The starting design is a helical minibinder of 74 residues that rests its third and fourth helices against the anaerobic ribonucleoside-triphosphate reductase-activating protein of a Terrabacteria group organism.

Target sequence, possibly a single domain: MRIAGRVQDSIVDGPGLRYVVFAQGCDLSCTGCQNPQSQPFEAGTVVSVDTLIAEMQDNPLTGGLTLSGGEPTRQAGPAARLASAAKERGLNVWCYSGYRVEHLLRRARTEPELGELLHLVDVLVDGPFVLARRSLSLPWRGSTNQRLVDLPATLVSGEIRLAG

Starting design: SFLERLLYHAGGNPQMIELARQRDKLVEKYRITSPKTLKALENFLRRLAEAGEPVDVAFIIRILDEKLKKIAAQ

This is the structural model for those sequences.
């Protein structure tokens, strides 16, 4: 997986203490992007998914996995492998995407690895960062257009269900 | 604790000293003896200290208490 970075024990990238992987590469050009260094697809470091899994599993304090950075859904295969390993260990999975869930579900019809990833994610934080809608009072979101999507409930019902 | 002594000699951050004391109380409370878990706790506090951000001791201790309780119940 090509990554911009990783954090072994974050308390700021979702609830509890989390293993965080920042994917490298994003095809969205958000003005005021919070991670501009994660936008170039050619930058970052290639790390094997097995290395990321081993690091995540080596910390007994970890309660979840967060997929963030650039755009994790552009590396859906590696992201799904990491998320599957997290779920097998009883960790919840959060994913940040600049794409809305409606767009991701359309892509998943022709991108099987994206479909696999979406079925492994518990909470999707969807939507692009929009600087004009920036809010510091939002838990886990940077702008008011972003949503916390309950992916399991959404996939089962066929309608968008928001998390709490 | 080692972290507490280190911060003291370096003119240490009072919030990090208090966090280390509260962490040690949780280790005693839940009788944590695993070298792997103890090292993970030390690494976590070290990374917080290296980040240099203001520390909300009560918030962090609540997270650790919940997690160590689960570990102790296994």
């Amino acid at each position: 997986m090509r990554i911009a970075g990783r954090v072994q024990d974050s308390i700021v990238d979702g609830p509890g203490l989390r293993y965080v992987v920042f994917a490298q590469g994003c095809d969205l050009s958000c003005t005021g992007c919070q991670n501009p260094q994660s936008q170039p697809f050619e930058a970052g470091t290639v790390v094997s998914v097995d290395t990321l899994i081993a690091e995540m599993q080596d910390n007994p304090l970890t309660g979840g996995l967060t997929l963030s950075g650039g755009e994790p859904t552009r590396q859906a295969g590696p992201a799904a492998r990491l998320a599957s390993a997290a779920k097998e260990r009883g960790l919840n999975v959060w994913c940040y995407s600049g794409y809305r869930v409606e767009h991701l579900l359309r892509r998943a019809r022709t991108e099987p690895e994206l479909g696999e990833l979406l079925h492994l994610v518990d909470v999707l934080v969807d939507g692009p960062f929009v600087l004009a809608r920036r809010s510091l009072s939002l838990p886990w979101r940077g702008s008011t257009n972003q949503r916390l999507v309950d992916l399991p409930a959404t996939l089962v019902s066929g309608e968008i269900r928001l998390a709490g | 604790s080692f972290l507490e002594r280190l911060l003291y000699h370096a003119g240490g951050n009072p919030q990090m000293i208090e966090l280390a004391r509260q962490r040690d109380k949780l280790v005693e409370k839940y009788r944590i003896t695993s070298p792997k878990t103890l090292k993970a706790l030390e690494n976590f506090l070290r990374r917080l200290a290296e980040a240099g951000e203001p520390v909300d001791v009560a918030f962090i201790i609540r997270i650790l208490d919940e997690k160590l309780k689960k570990i102790a119940a296994q």

On helix 3, K36 pairs with target D58, A40 and L41 meet the loop around target L61, F44 lies across target D9, I11 and L17, and R47 engages target Q8 and D9. On helix 4, F59, I60 and I63 gather around target I11, while K67 and I71 reach the target loop from P60 to T62. All structures and effects described here come from a model's predictions, not from measurement. Each mutant is compared with its parent, the best design up to that point.

The replacement K36→F is computed to be unfavorable. In the parent, this lysine lies against target D58 and P60 and forms a salt bridge with the aspartate. Phenylalanine cannot pair with that charge, which may explain the loss, but the mutant is not placed reliably enough to describe its contacts.

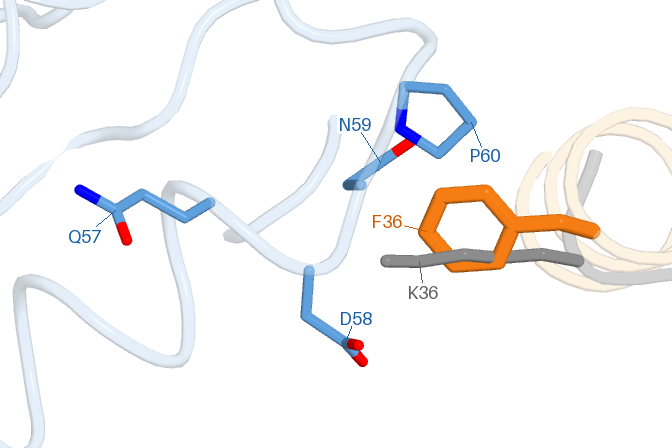
K36→F beside target D58 and P60, with the old side chain in gray, the new one in orange and target residues in blue. Each close-up shows one of several predicted models, with close polar atoms joined by dashes; the description keeps to bonds found in a majority of the models.

With K67→Y, the design is less likely to bind, by the model. The lysine touches target L61 and hydrogen-bonds to the backbone of target T62. Tyrosine bonds to the backbone of target L17 instead and contacts target L17, L61 and G63, while binder I63 also reaches target L17. These gains apparently do not make up for the lysine, which is kept.

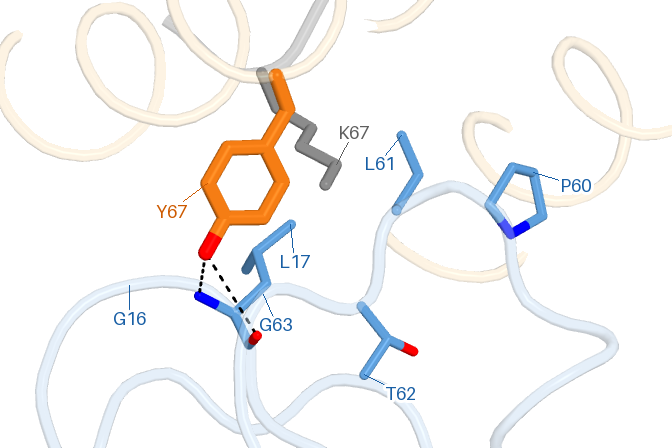
K67→Y among target L17, L61, T62 and G63.

L41→F, on helix 3, is computed to be unfavorable. Leucine sits against target L61, whereas the phenylalanine mutant has no dependable predicted arrangement. Both side chains are hydrophobic, so the size or shape of the ring is the likelier problem.

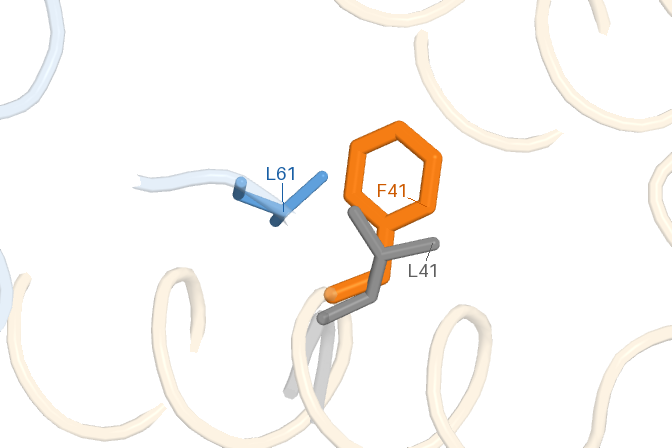
L41→F next to target L61.

F59→I leaves the predicted likelihood of binding about the same, and the parent stands. The phenylalanine rests on target I11, while isoleucine makes no lasting contact with the target. The ring's packing therefore seems to contribute little.

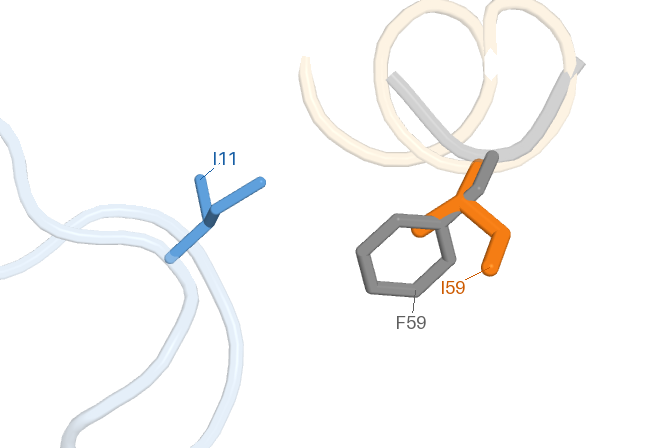
F59→I next to target I11.

The F59→K mutant is more likely to bind, by the model, and becomes the parent. In place of the ring's nonpolar contact, lysine makes a hydrogen bond to the backbone of target I11. Loops often leave backbone carbonyls exposed, and a long, flexible donor plausibly suits this one better than a purely hydrophobic group.

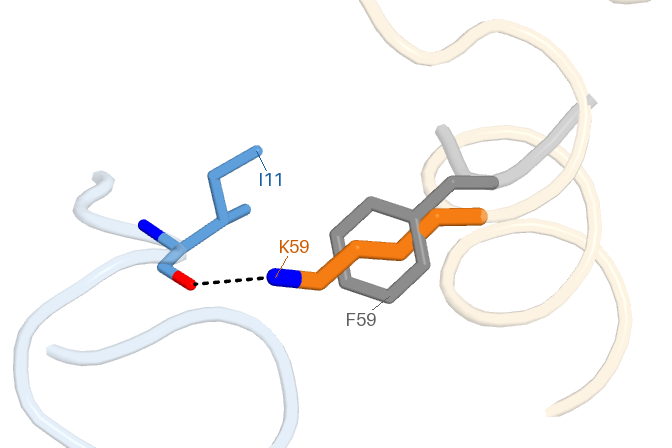
F59→K next to target I11.

L41→A is computed to be strongly unfavorable. Leucine fits against target L61, but the methyl group of alanine only grazes it. Taken with the phenylalanine result, this suggests that position 41 needs a hydrophobic side chain of about leucine's size.

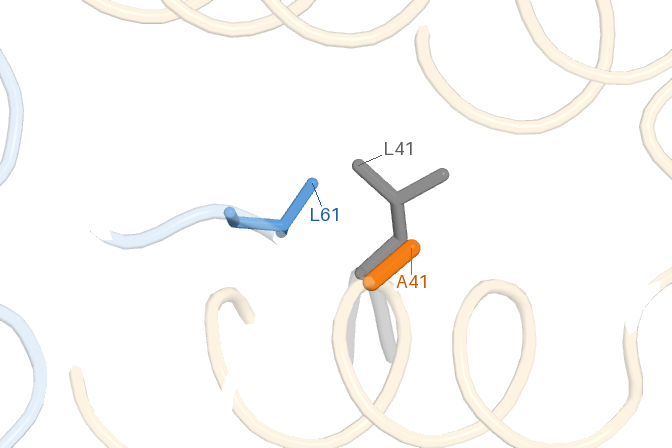
L41→A next to target L61.

Together, F44→M and R47→S make the design far less likely to bind, by the model. Methionine keeps the contacts with target D9 and L17 but not with target I11, which binder I63 also loses. Serine gives up the arginine's packing against target Q8 and D9 and its salt bridge with the latter. The missing charge pair is a plausible cause, although this mutant cannot separate the two replacements.

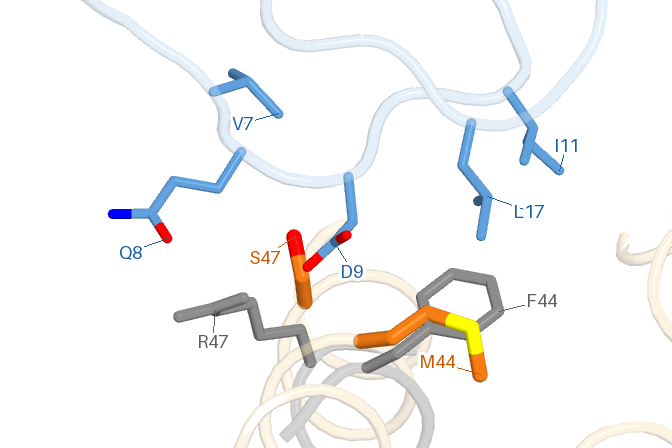
F44→M and R47→S with target Q8, D9, I11 and L17.

The combination of R47→T and K59→R is computed to be unfavorable. Threonine, short and neutral, loses the salt bridge and hardly reaches target D9. Arginine at 59 preserves the hydrogen bond to the backbone of target I11 and adds packing against that residue. The contacts point toward position 47 as the source of the loss, without establishing it.

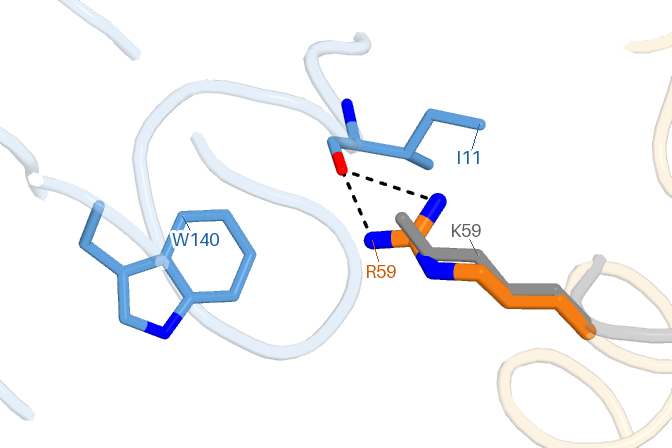
K59→R with target I11 and W140.

The mutant carrying I17→Q and F44→L is more likely to bind, by the model, and both replacements are carried forward. Binder position 17, on helix 2, has no persistent target contact before or after. At 44, leucine still meets target D9 and L17 but exchanges target I11 for target L61. A branched aliphatic group may fit better between the two target leucines, though an indirect effect of the glutamine cannot be excluded.

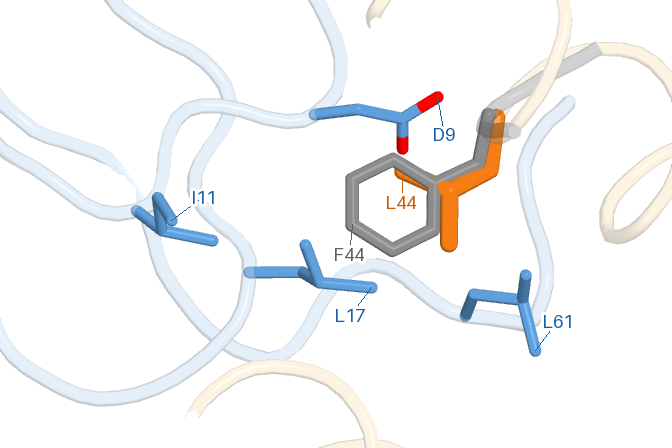
F44→L among target D9, I11, L17 and L61.

R47→Y is computed to be strongly unfavorable. In this parent, arginine lies along target Q8 and D9, with a hydrogen bond to the first and a salt bridge to the second. Tyrosine leans on target V7 and D9 but makes neither polar interaction, suggesting that covering this strand is not enough.

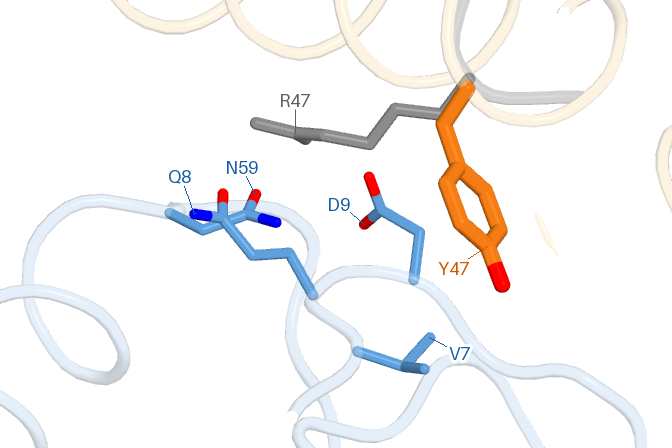
R47→Y against target V7, Q8 and D9.

By the model, the R47→Q mutant is far less likely to bind. Glutamine finds a hydrogen bond to the backbone of target D9, but the salt bridge and the bond to target Q8 are gone. A neutral donor appears to be a poor substitute for arginine's reach and positive charge.

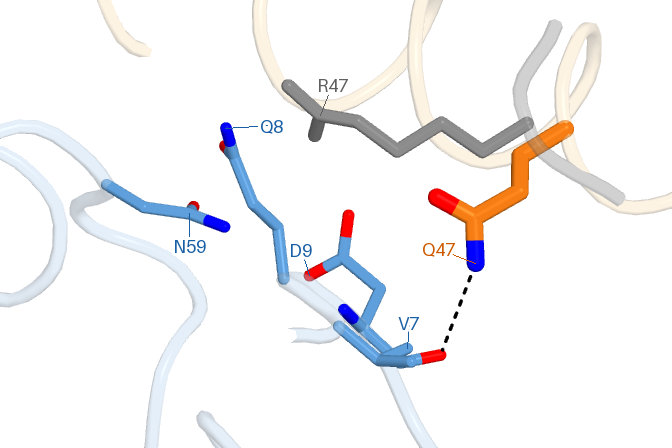
R47→Q against target V7, Q8 and D9.

Pairing N43→D with K59→R is computed to be unfavorable. Position 43, on helix 3, only brushes target D9 in either form, and arginine at 59 again keeps the backbone bond to target I11 while adding packing. The contacts alone do not explain the result. Repulsion between the new aspartate and target D9 is possible, but so is a cost from the arginine.

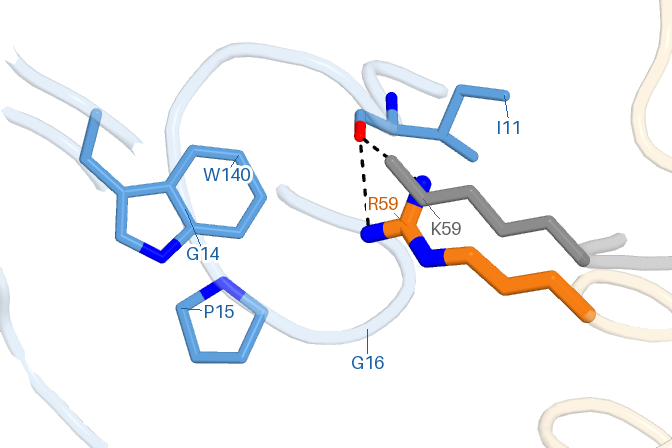
K59→R with target I11, G14, P15, G16 and W140.

K59→Y is computed to be favorable, and this mutant becomes the parent. The hydrogen bond moves from the backbone of target I11 to that of target G16, and binder I60 loses its contact with target I11. Tyrosine differs from the original phenylalanine only by a hydroxyl, which supports the idea that this position benefits from bonding to the loop backbone.

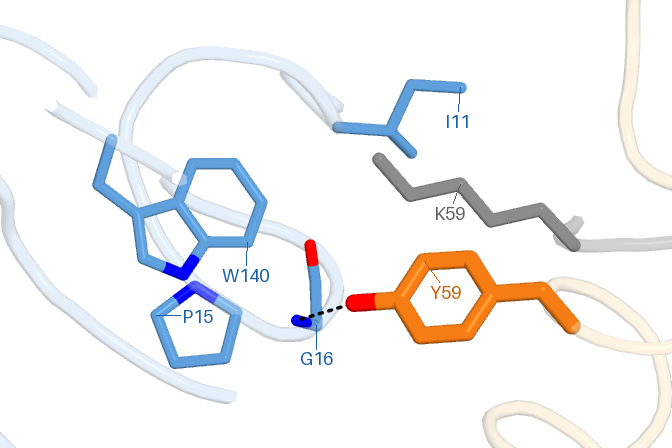
K59→Y with target I11, P15, G16 and W140.

With A40→V and L44→R, the design is far less likely to bind, by the model. In the parent, alanine sits against target P60 and L61, and leucine against target D9, L17 and L61. The mutant's placement is too uncertain to interpret. Valine may crowd the loop, or arginine may bring a charge between the target leucines, and neither can be singled out.

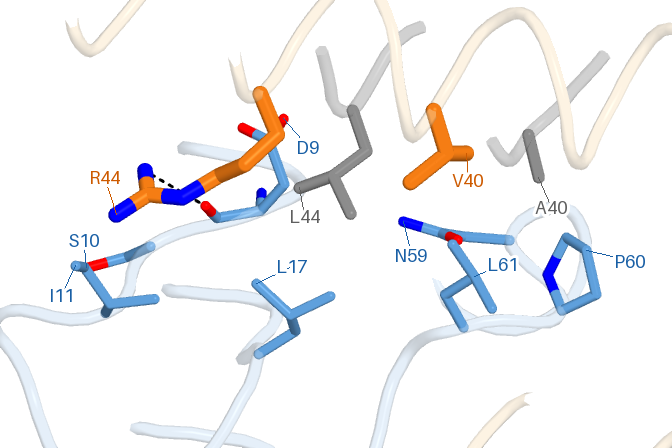
A40→V and L44→R with target D9, L17, P60 and L61.

L48→Y combined with Y59→K is computed to be favorable, and both pass into the parent. At 48, on helix 3, a leucine that scarcely meets target I11 gives way to a tyrosine that hydrogen-bonds to the backbone of target D9. Lysine at 59 trades the bond to target G16 for one to the backbone of target I11 and packs against that residue, as binder I60 and I63 now do too. Elsewhere, binder K36 loses its salt bridge, L44 its contact with target L61, and R47 its packing against target D9. This mutant differs only at position 48 from the earlier K59 parent that carried Q17 and L44, so the gain over that design can be credited to Y48.

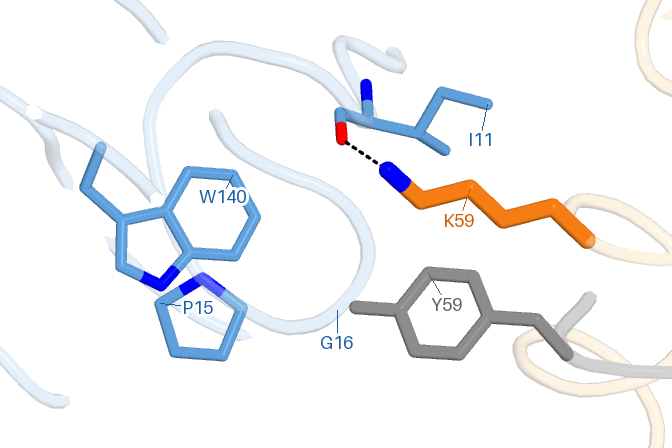
Y59→K with target I11, P15, G16 and W140.

The R47→N mutant is less likely to bind, by the model. Asparagine hydrogen-bonds to target D9 but lacks the arginine's salt bridge and its contacts with target Q8. As with glutamine, a neutral amide seems unable to stand in for the charged group.

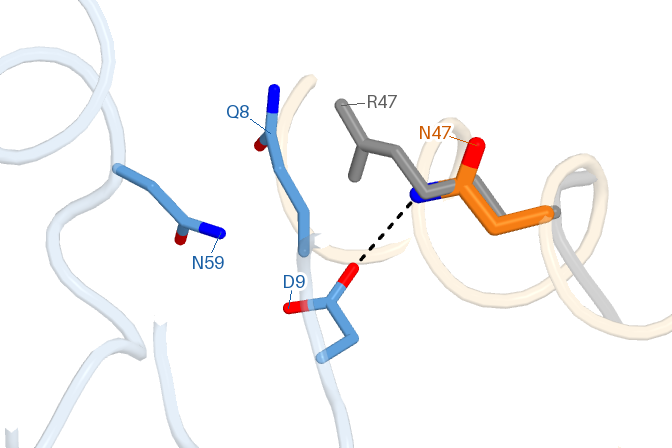
R47→N near target Q8, D9 and N59.

L41→R is computed to be strongly unfavorable. The parent's leucine is in nonpolar contact with target L61, and the model cannot settle on a placement for the mutant. A long, charged side chain probably fits poorly at a site where alanine and phenylalanine also fall short.

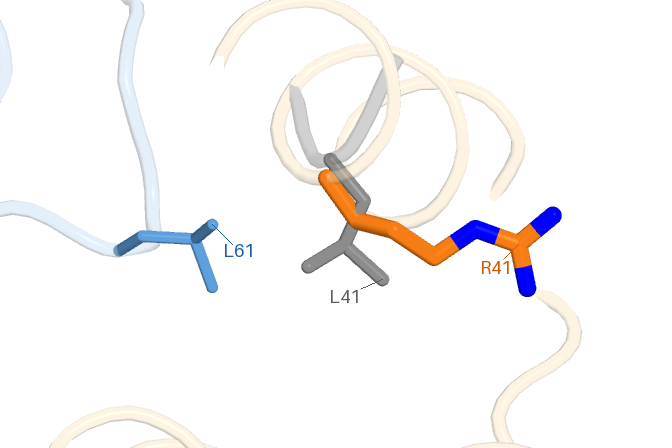
L41→R next to target L61.

The best design overall carries I17→Q, F44→L, L48→Y and F59→K. By the model, it is far more likely to bind than the starting design, and its interface is predicted with confidence.

Final design: SFLERLLYHAGGNPQMQELARQRDKLVEKYRITSPKTLKALENLLRRYAEAGEPVDVAKIIRILDEKLKKIAAQ

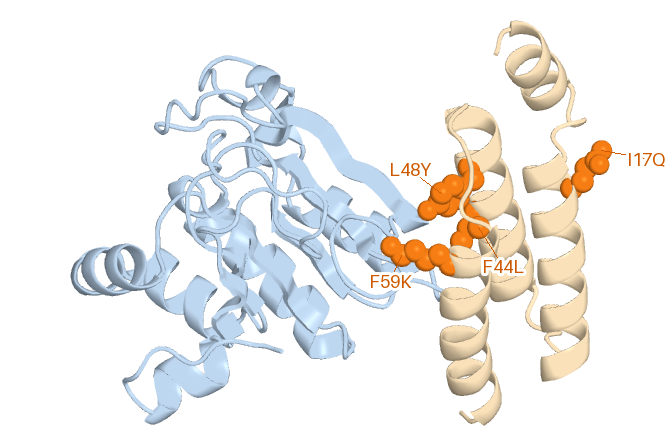
The final complex, with the target in pale blue, the binder in pale orange and the side chains that differ from the start as orange spheres.

The predictions favor a binder that covers target I11, L17, P60 and L61 with compact hydrophobic side chains. Binder A40, L41 and L64 meet target L61, L44 meets target L17, and I60 and I63 meet target I11. Leucine is preferred at 41 over the smaller, aromatic and charged alternatives tried. Support for alanine at 40 and leucine at 44 is less direct, since both come from double mutants.

Around this patch, the predictions favor specific polar partners: arginine at 47 for target Q8 and D9, tyrosine at 48 for the backbone of target D9, and lysine or tyrosine at 59 for the backbone of target I11 or G16. Lysines at 36 and 67 are preferred to the aromatic residues tried there. The changes that the model most consistently disfavors are removing the positive charge opposite target D9 and altering the leucine at binder position 41.